The target was nucleoside 2-deoxyribosyltransferase from Cyanophyceae.

Target sequence: MSLKVDMDLEKIGHIYLAAPLFTRGEIAFNLELYKYLTEEGYRVFLPQKECEKAKGEDIYKTCLRGLQSSAIVIAILDGADADSGTCWECGYAASRNIPIIAVRTDFRISGDTGGFNAMLYYSAEKVIVNDENVFEAIVRELKLLKIS

Starting minibinder: NPETAEEALAQLEAFLEEAREQYGPGVVDPTQLQLVALMREAAGTDDPERRQELVEQIRATRRAWRAANQ

Co-folded model of the target and the binder:
């Protein structure tokens, strides 16, 4: 597996959506966010769509290439603990100096930011904890980071 | 499959070390390994003071790396 940026690939600078995929609710939320961002004019790498028919190592390679070429990661950290796959993706992005917007949408979590979530919240470019207008908040931060 | 953030980051660290050994330092920047190791330790510690120190080191390392690579 190559970790090098493929110099022959068109650099699109897309958004990588790092989010759990274990429930119908999670899958639906990710698709809704994907549609919203796409309608706002952003190019979005959504692992559940990009890897729909891939298996095993091909899933891994596809996601890694998506991360390598991303301009920014949006990480969905809902739940008591962050999903380990999302943590891997965030660790990779942070280690490559790819900016991360960390997002928390669940209001009923007890609020503990321990462990990796605490580290990611303090090291992410922006942290959004929002109950009503999270998609709009994400777009607002995307615009601010591109202006800066 | 890893169950915790620390386990996931340990797997990432091992993956990057193997890639660096196999394909050379041009494929995996030494700073990348350093950052993953710091993040793994931060994910594994229960000590808030130590975690804050690691977060500061991560931020400082990323700032220096961005400045060097512009």
């Amino acid at each position: 597996m190559s970790l090098k940026v493929d110099m022959d690939l068109e650099k699109i600078g897309h958004i990588y959506l790092a989010a759990p995929l274990f429930t119908r609710g999670e899958i639906a939320f990710n698709l809704e966010l994907y549609k919203y961002l796409t309608e706002e004019g952003y190019r979005v790498f959504l692992p559940q769509k990009e890897c729909e028919k891939a298996k095993g190592e091909d899933i891994y390679k596809t996601c890694l290439r998506g991360l390598q070429s991303s301009a920014i990661v949006i990480a969905i950290l809902d739940g008591a603990d962050a999903d380990s796959g999302t943590c891997w993706e965030c660790g990779y992005a942070a280690s490559r100096n790819i900016p991360i917007i960390a997002v928390r949408t669940d209001f009923r979590i007890s609020g503990d930011t321990g462990g990796f979530n605490a580290m990611l919240y303090y090291s992410a470019e922006k942290v959004i904890v929002n109950d009503e207008n999270v998609f709009e908040a994400i777009v607002r931060e995307l615009k601010l980071l591109k202006i800066s | 499959n890893p169950e915790t953030a620390e386990e996931a980051l340990a797997q990432l660290e091992a993956f990057l070390e193997e890639a660096r050994e196999q394909y050379g330092p041009g494929v995996v920047d030494p700073t990348q390994l350093q950052l993953v190791a710091l993040m793994r330790e931060a994910a594994g510690t229960d000590d808030p003071e130590r975690r804050q120190e690691l977060v500061e080191q991560i931020r400082a390392t990323r700032r220096a790396w961005r400045a060097a690579n512009q």

Every structure and every effect described here came from a computed prediction, and none was measured.

We began with the binder's Arg62 to Lys. The arginine lay against the target's Ala94 and hydrogen-bonded to Asn97 and the backbone of Ser123. When this mutation was introduced, predicted binding was essentially unchanged. Lysine merely rested on Asn97, which suggested that those hydrogen bonds were dispensable. The starting sequence remained our working design.

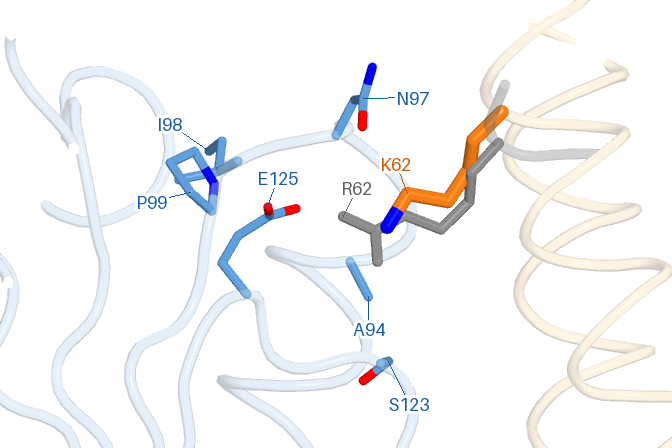
Arg62 to Lys, with the old side chain gray, the new one orange, and target residues including Ala94, Asn97 and Ser123 blue. The close-ups each come from a single predicted structure, whose polar contacts are dashed; the discussion ignores those that don't recur across predictions.

Round two changed Trp65, which spanned the target's Ser95, Arg96 and Asn97, to Leu. Predicted binding went up, and we kept the mutation. Leucine held only Ser95, while the binder's Leu35 gained contact with target Ala94. A smaller side chain may have let the neighboring helix settle closer.

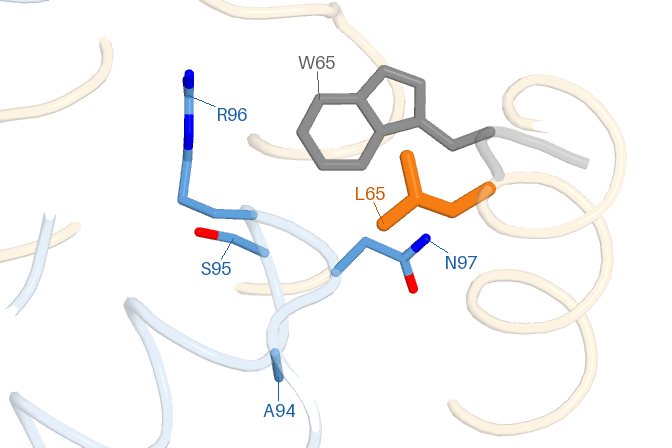
Trp65 to Leu beside target Ala94, Ser95, Arg96 and Asn97.

Round three paired Gln11 to Tyr with Phe15 to Val in the binder's first helix. Gln11 had grazed target Trp88, and Phe15 had leaned on target Leu64. Predicted affinity was severely compromised, so we dropped both. The variant could not be placed reliably, and neither mutation could be blamed alone.

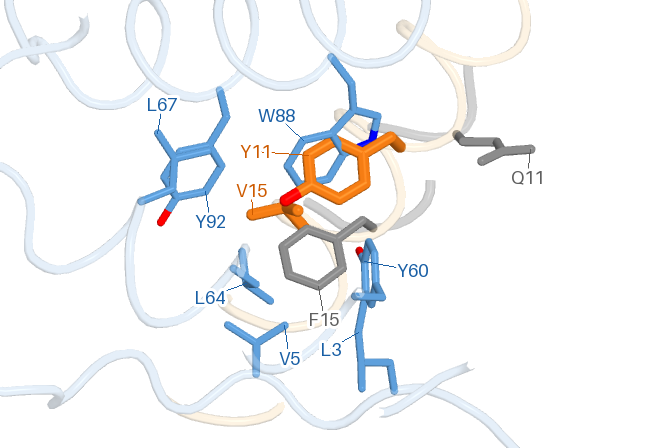
Gln11 to Tyr and Phe15 to Val, overlaid on the earlier pose, near target Tyr60, Leu64 and Trp88.

Next came Ala43 to Leu in the second helix, where alanine just brushed target Met119. With leucine in the working design, modelled binding weakened sharply, and we kept alanine. No dependable binding arrangement emerged; perhaps the larger side chain lacked room.

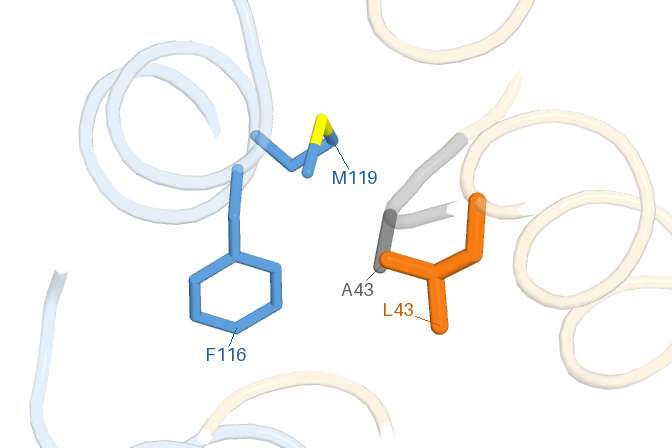
Ala43 to Leu, overlaid on the earlier pose, near target Phe116 and Met119.

Round five combined Met39 to Gln with Arg66 to Thr. The methionine sat against target Gly91, and the arginine formed a salt bridge with target Glu125. Predicted binding fell far below the working design's, and the pair was discarded. Its placement was uncertain. Putting an amide in a hydrophobic contact, removing the charge pair, or both could have been responsible.

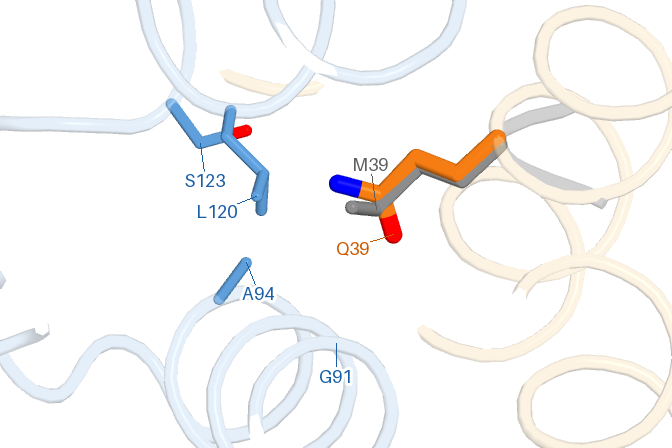
Met39 to Gln, overlaid on the earlier pose, near target Gly91 and Ala94.

Round six brought Val36 to Phe and Ala42 to Leu, both in the second helix. Valine had skimmed the target's Gly91 and Ser95, while alanine rested on its Met119. Expected affinity suffered badly, and neither was retained. With no trustworthy complex to inspect, crowding by the added bulk was only a guess.

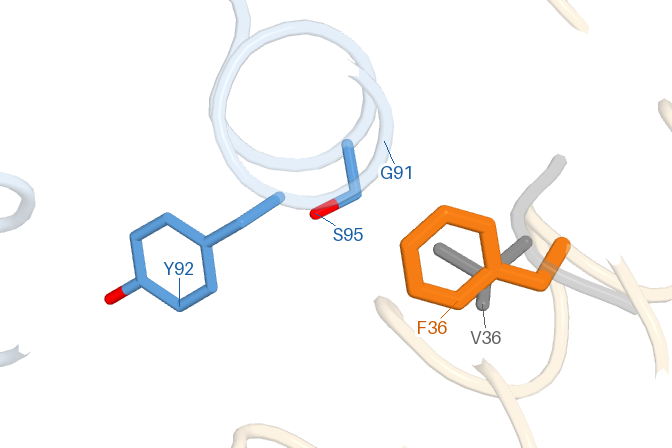
Val36 to Phe beside target Gly91, Tyr92 and Ser95.

In round seven, the third helix received Arg59 to Leu and Arg62 to Gln. Arg59 lay on target Tyr122. Arg62, in this working design, touched target Ser123, hydrogen-bonded to its backbone and formed a salt bridge with target Glu125. When the pair was introduced, predicted binding improved, and both were carried forward. Leucine only grazed Tyr122 and Ser123, and glutamine rested on Ser123. These sparser contacts did not explain the gain, and the credit could not be divided.

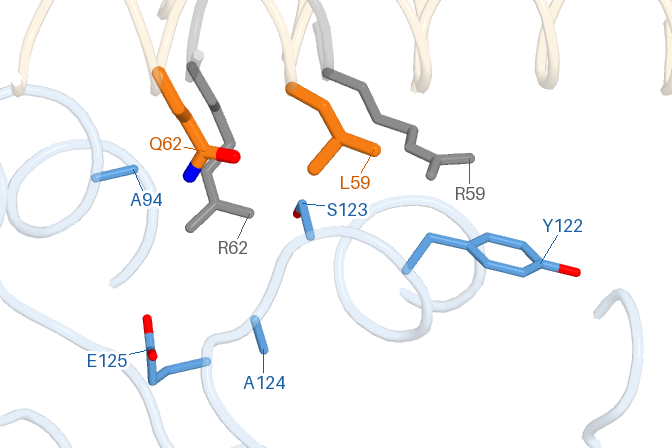
Arg59 to Leu and Arg62 to Gln beside target Tyr122, Ser123 and Glu125.

Round eight was Leu12 to Phe, at a first-helix position nestled against the target's Trp88, Gly91 and Tyr92. Predicted binding dropped steeply, so leucine stayed. The variant found no convincing position. Both residues are hydrophobic, so the likelier problem was shape: a rigid ring may not have fitted where the branched chain did.

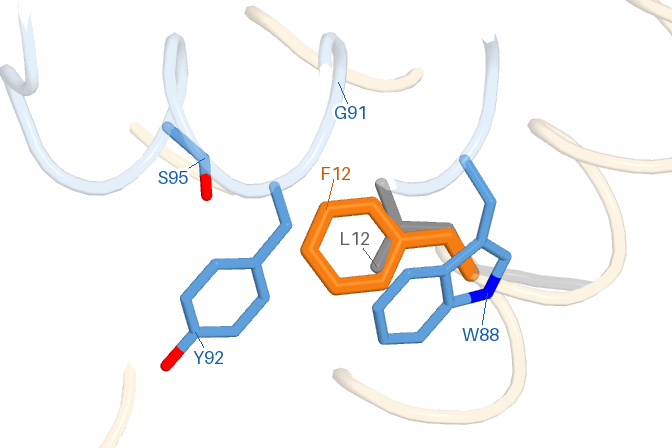
Leu12 to Phe, overlaid on the earlier pose, near target Trp88, Gly91 and Tyr92.

Round nine joined Pro2 to Glu with Gln32 to Tyr. Pro2, in the opening loop, made a backbone hydrogen bond to target Ser84. Gln32, in the second helix, touched target Ser95 and hydrogen-bonded to its backbone. Computed affinity was heavily compromised, and we left both behind. The complex was too uncertain to say whether a loosened loop or a lost amide mattered more.

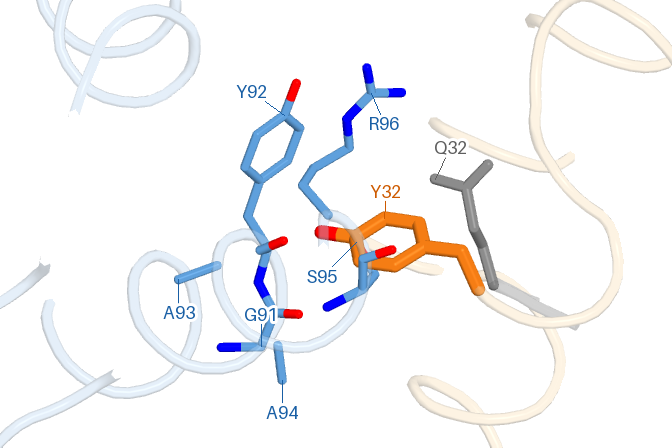
Gln32 to Tyr, overlaid on the earlier pose, near target Tyr92, Ser95 and Arg96.

Then came Arg51 to Lys in the third helix, where arginine lightly touched target Ala118. Once lysine was introduced, predicted binding was greatly weakened, and the working design stood. No reliable placement emerged, and so slight a contact did not explain so large a loss from a swap that preserved the charge.

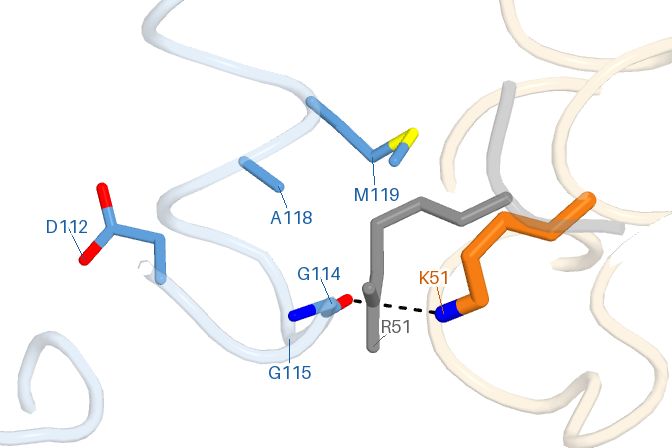
Arg51 to Lys beside target Gly114, Gly115 and Ala118.

Round eleven tried Ala43 to Val with Asn69 to His. Here the alanine had no consistent target partner, and the asparagine, late in the third helix, brushed target Asn97. Modelled binding went far down, and neither was kept. The binder's position was unresolved. The result echoed leucine at position 43, hinting again at limited space, although the histidine could also have been the cause.

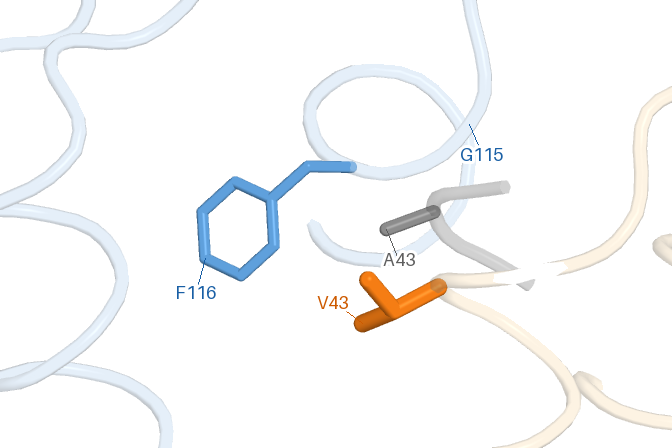
Ala43 to Val, overlaid on the earlier pose, near target Gly115 and Phe116.

Round twelve combined Phe15 to Ile with Leu35 to Tyr. The old residues had contacted the target's Leu64 and Ala94, respectively. Predicted affinity was much poorer, and we set the pair aside. Isoleucine met target Tyr60, while tyrosine touched the target's Ala94 and Ser95 and hydrogen-bonded to its Ser123. The binder's Leu16 gained target Tyr92, but its Met39 lost target Ala94. The new contacts may have come at the expense of a better existing fit.

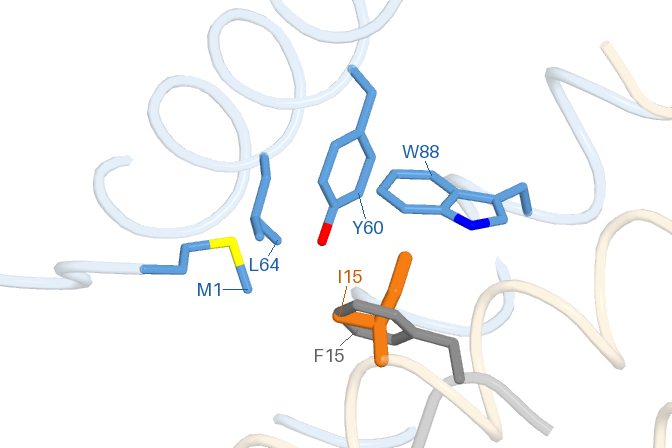
Phe15 to Ile beside target Tyr60, Leu64 and Trp88.

Round thirteen changed Leu65 to Tyr. Leucine rested on target Ser95, with a backbone hydrogen bond to target Asn97. When tyrosine took its place, predicted binding weakened greatly, so we kept leucine. Tyrosine only skimmed Asn97, and the binder's Leu35 lost target Ala94, the contact gained when tryptophan left. Both aromatic residues may have held that neighboring helix away.

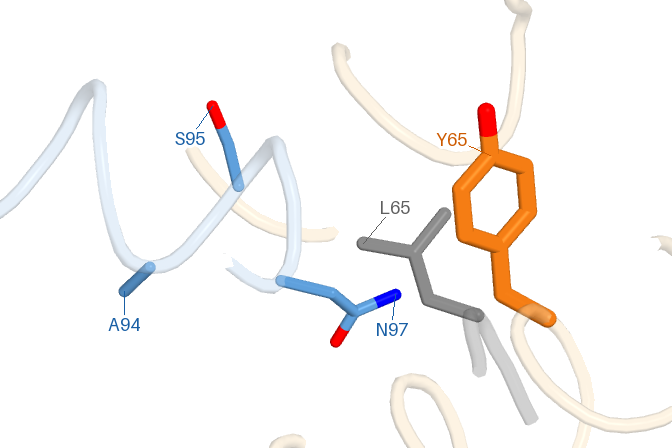
Leu65 to Tyr beside target Ala94, Ser95 and Asn97.

Round fourteen was Ala19 to Glu, at a first-helix position with no persistent target contact. Predicted binding rose, and glutamate joined the working design. It had no persistent partner either, so the contacts offered no explanation, though a longer-range effect of charge was conceivable.

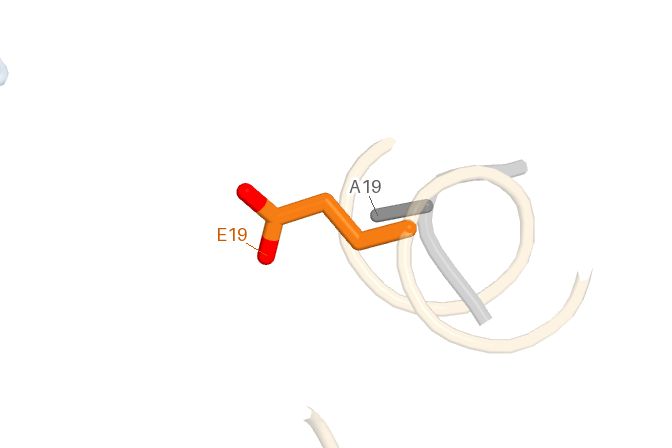
Ala19 to Glu, with no target residue near enough to be drawn.

Round fifteen changed Arg51, now lying against target Gly115, to Thr. Expected affinity improved, and we kept it. Threonine lightly touched the target's Gly114, Gly115, Ala118 and Met119, and the binder's Thr45 gained a backbone-to-backbone hydrogen bond with Gly115. A short side chain may have let the two loops approach in a way that long, positive arginine and lysine did not.

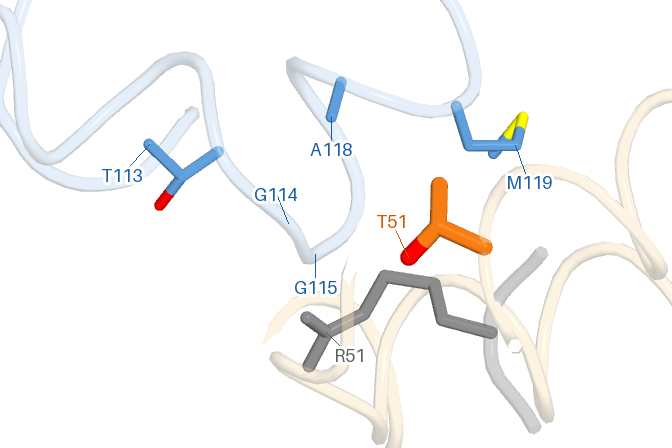
Arg51 to Thr beside target Gly114, Gly115, Ala118 and Met119.

Round sixteen was Ile58 to Gln, where the third helix pressed on target Met119. Predicted binding went down, and isoleucine stayed. Glutamine still touched Met119 and hydrogen-bonded to its backbone. Among other shifts, the binder's Leu9 moved from target Phe116 to Met119, and its Thr45 lost the bond to target Gly115. The added polar contact apparently did not repay the disturbed fit.

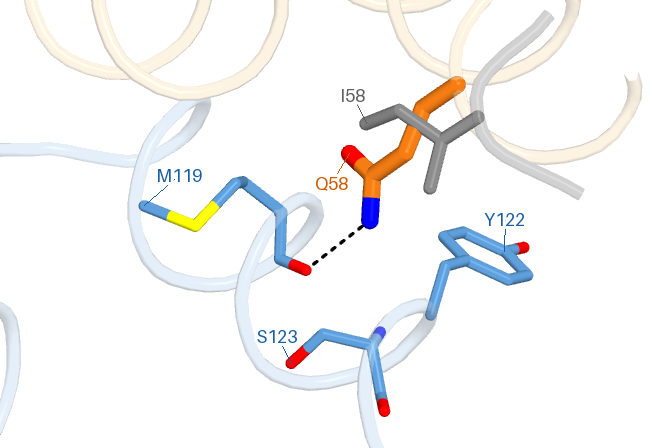
Ile58 to Gln beside target Met119, Tyr122 and Ser123.

The best design was therefore the one from round fifteen, carrying Ala19 to Glu, Arg51 to Thr, Arg59 to Leu, Arg62 to Gln and Trp65 to Leu. Its predicted binding was far better than the starting design's, and its interface was modelled with confidence.

Final sequence: NPETAEEALAQLEAFLEEEREQYGPGVVDPTQLQLVALMREAAGTDDPERTQELVEQILATQRALRAANQ

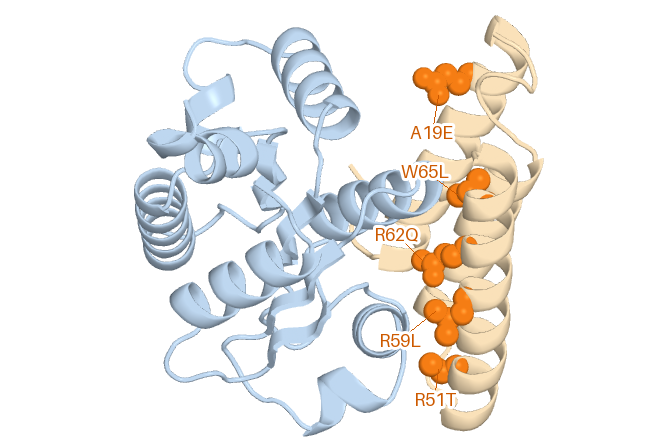
The whole final complex, with the target pale blue, the binder pale orange, and side chains that differ from the start as orange spheres.

So what did this target want? The predictions favored a closely fitted hydrophobic face. The binder's Ala5, Leu9 and Ala43 met target Phe116; its Leu12 and Phe15 met target Trp88; its Leu35 and Met39 met target Ala94; and its Met39, Ala42 and Ile58 gathered around target Met119. Polar contacts framed that face, with the binder's Gln32 bonding to target Ser95, its Arg66 pairing with target Glu125, and the backbones of its Pro2 and Thr45 reaching target Ser84 and Gly115.

On the binder, the predictions preferred leucine to aromatics at 65, threonine to long positive side chains at 51, glutamate to alanine at 19, and leucine with glutamine, taken together, to arginines at 59 and 62. They argued against phenylalanine at 12, extra bulk at 43 and a polar amide at 58. Changes at 15, 32, 35, 36, 39, 42 and 66 also fared poorly, though only in paired mutations. Overall, they favored keeping the central side chains snug and nonpolar, trimming long ones along the third helix, and avoiding new bulky rings.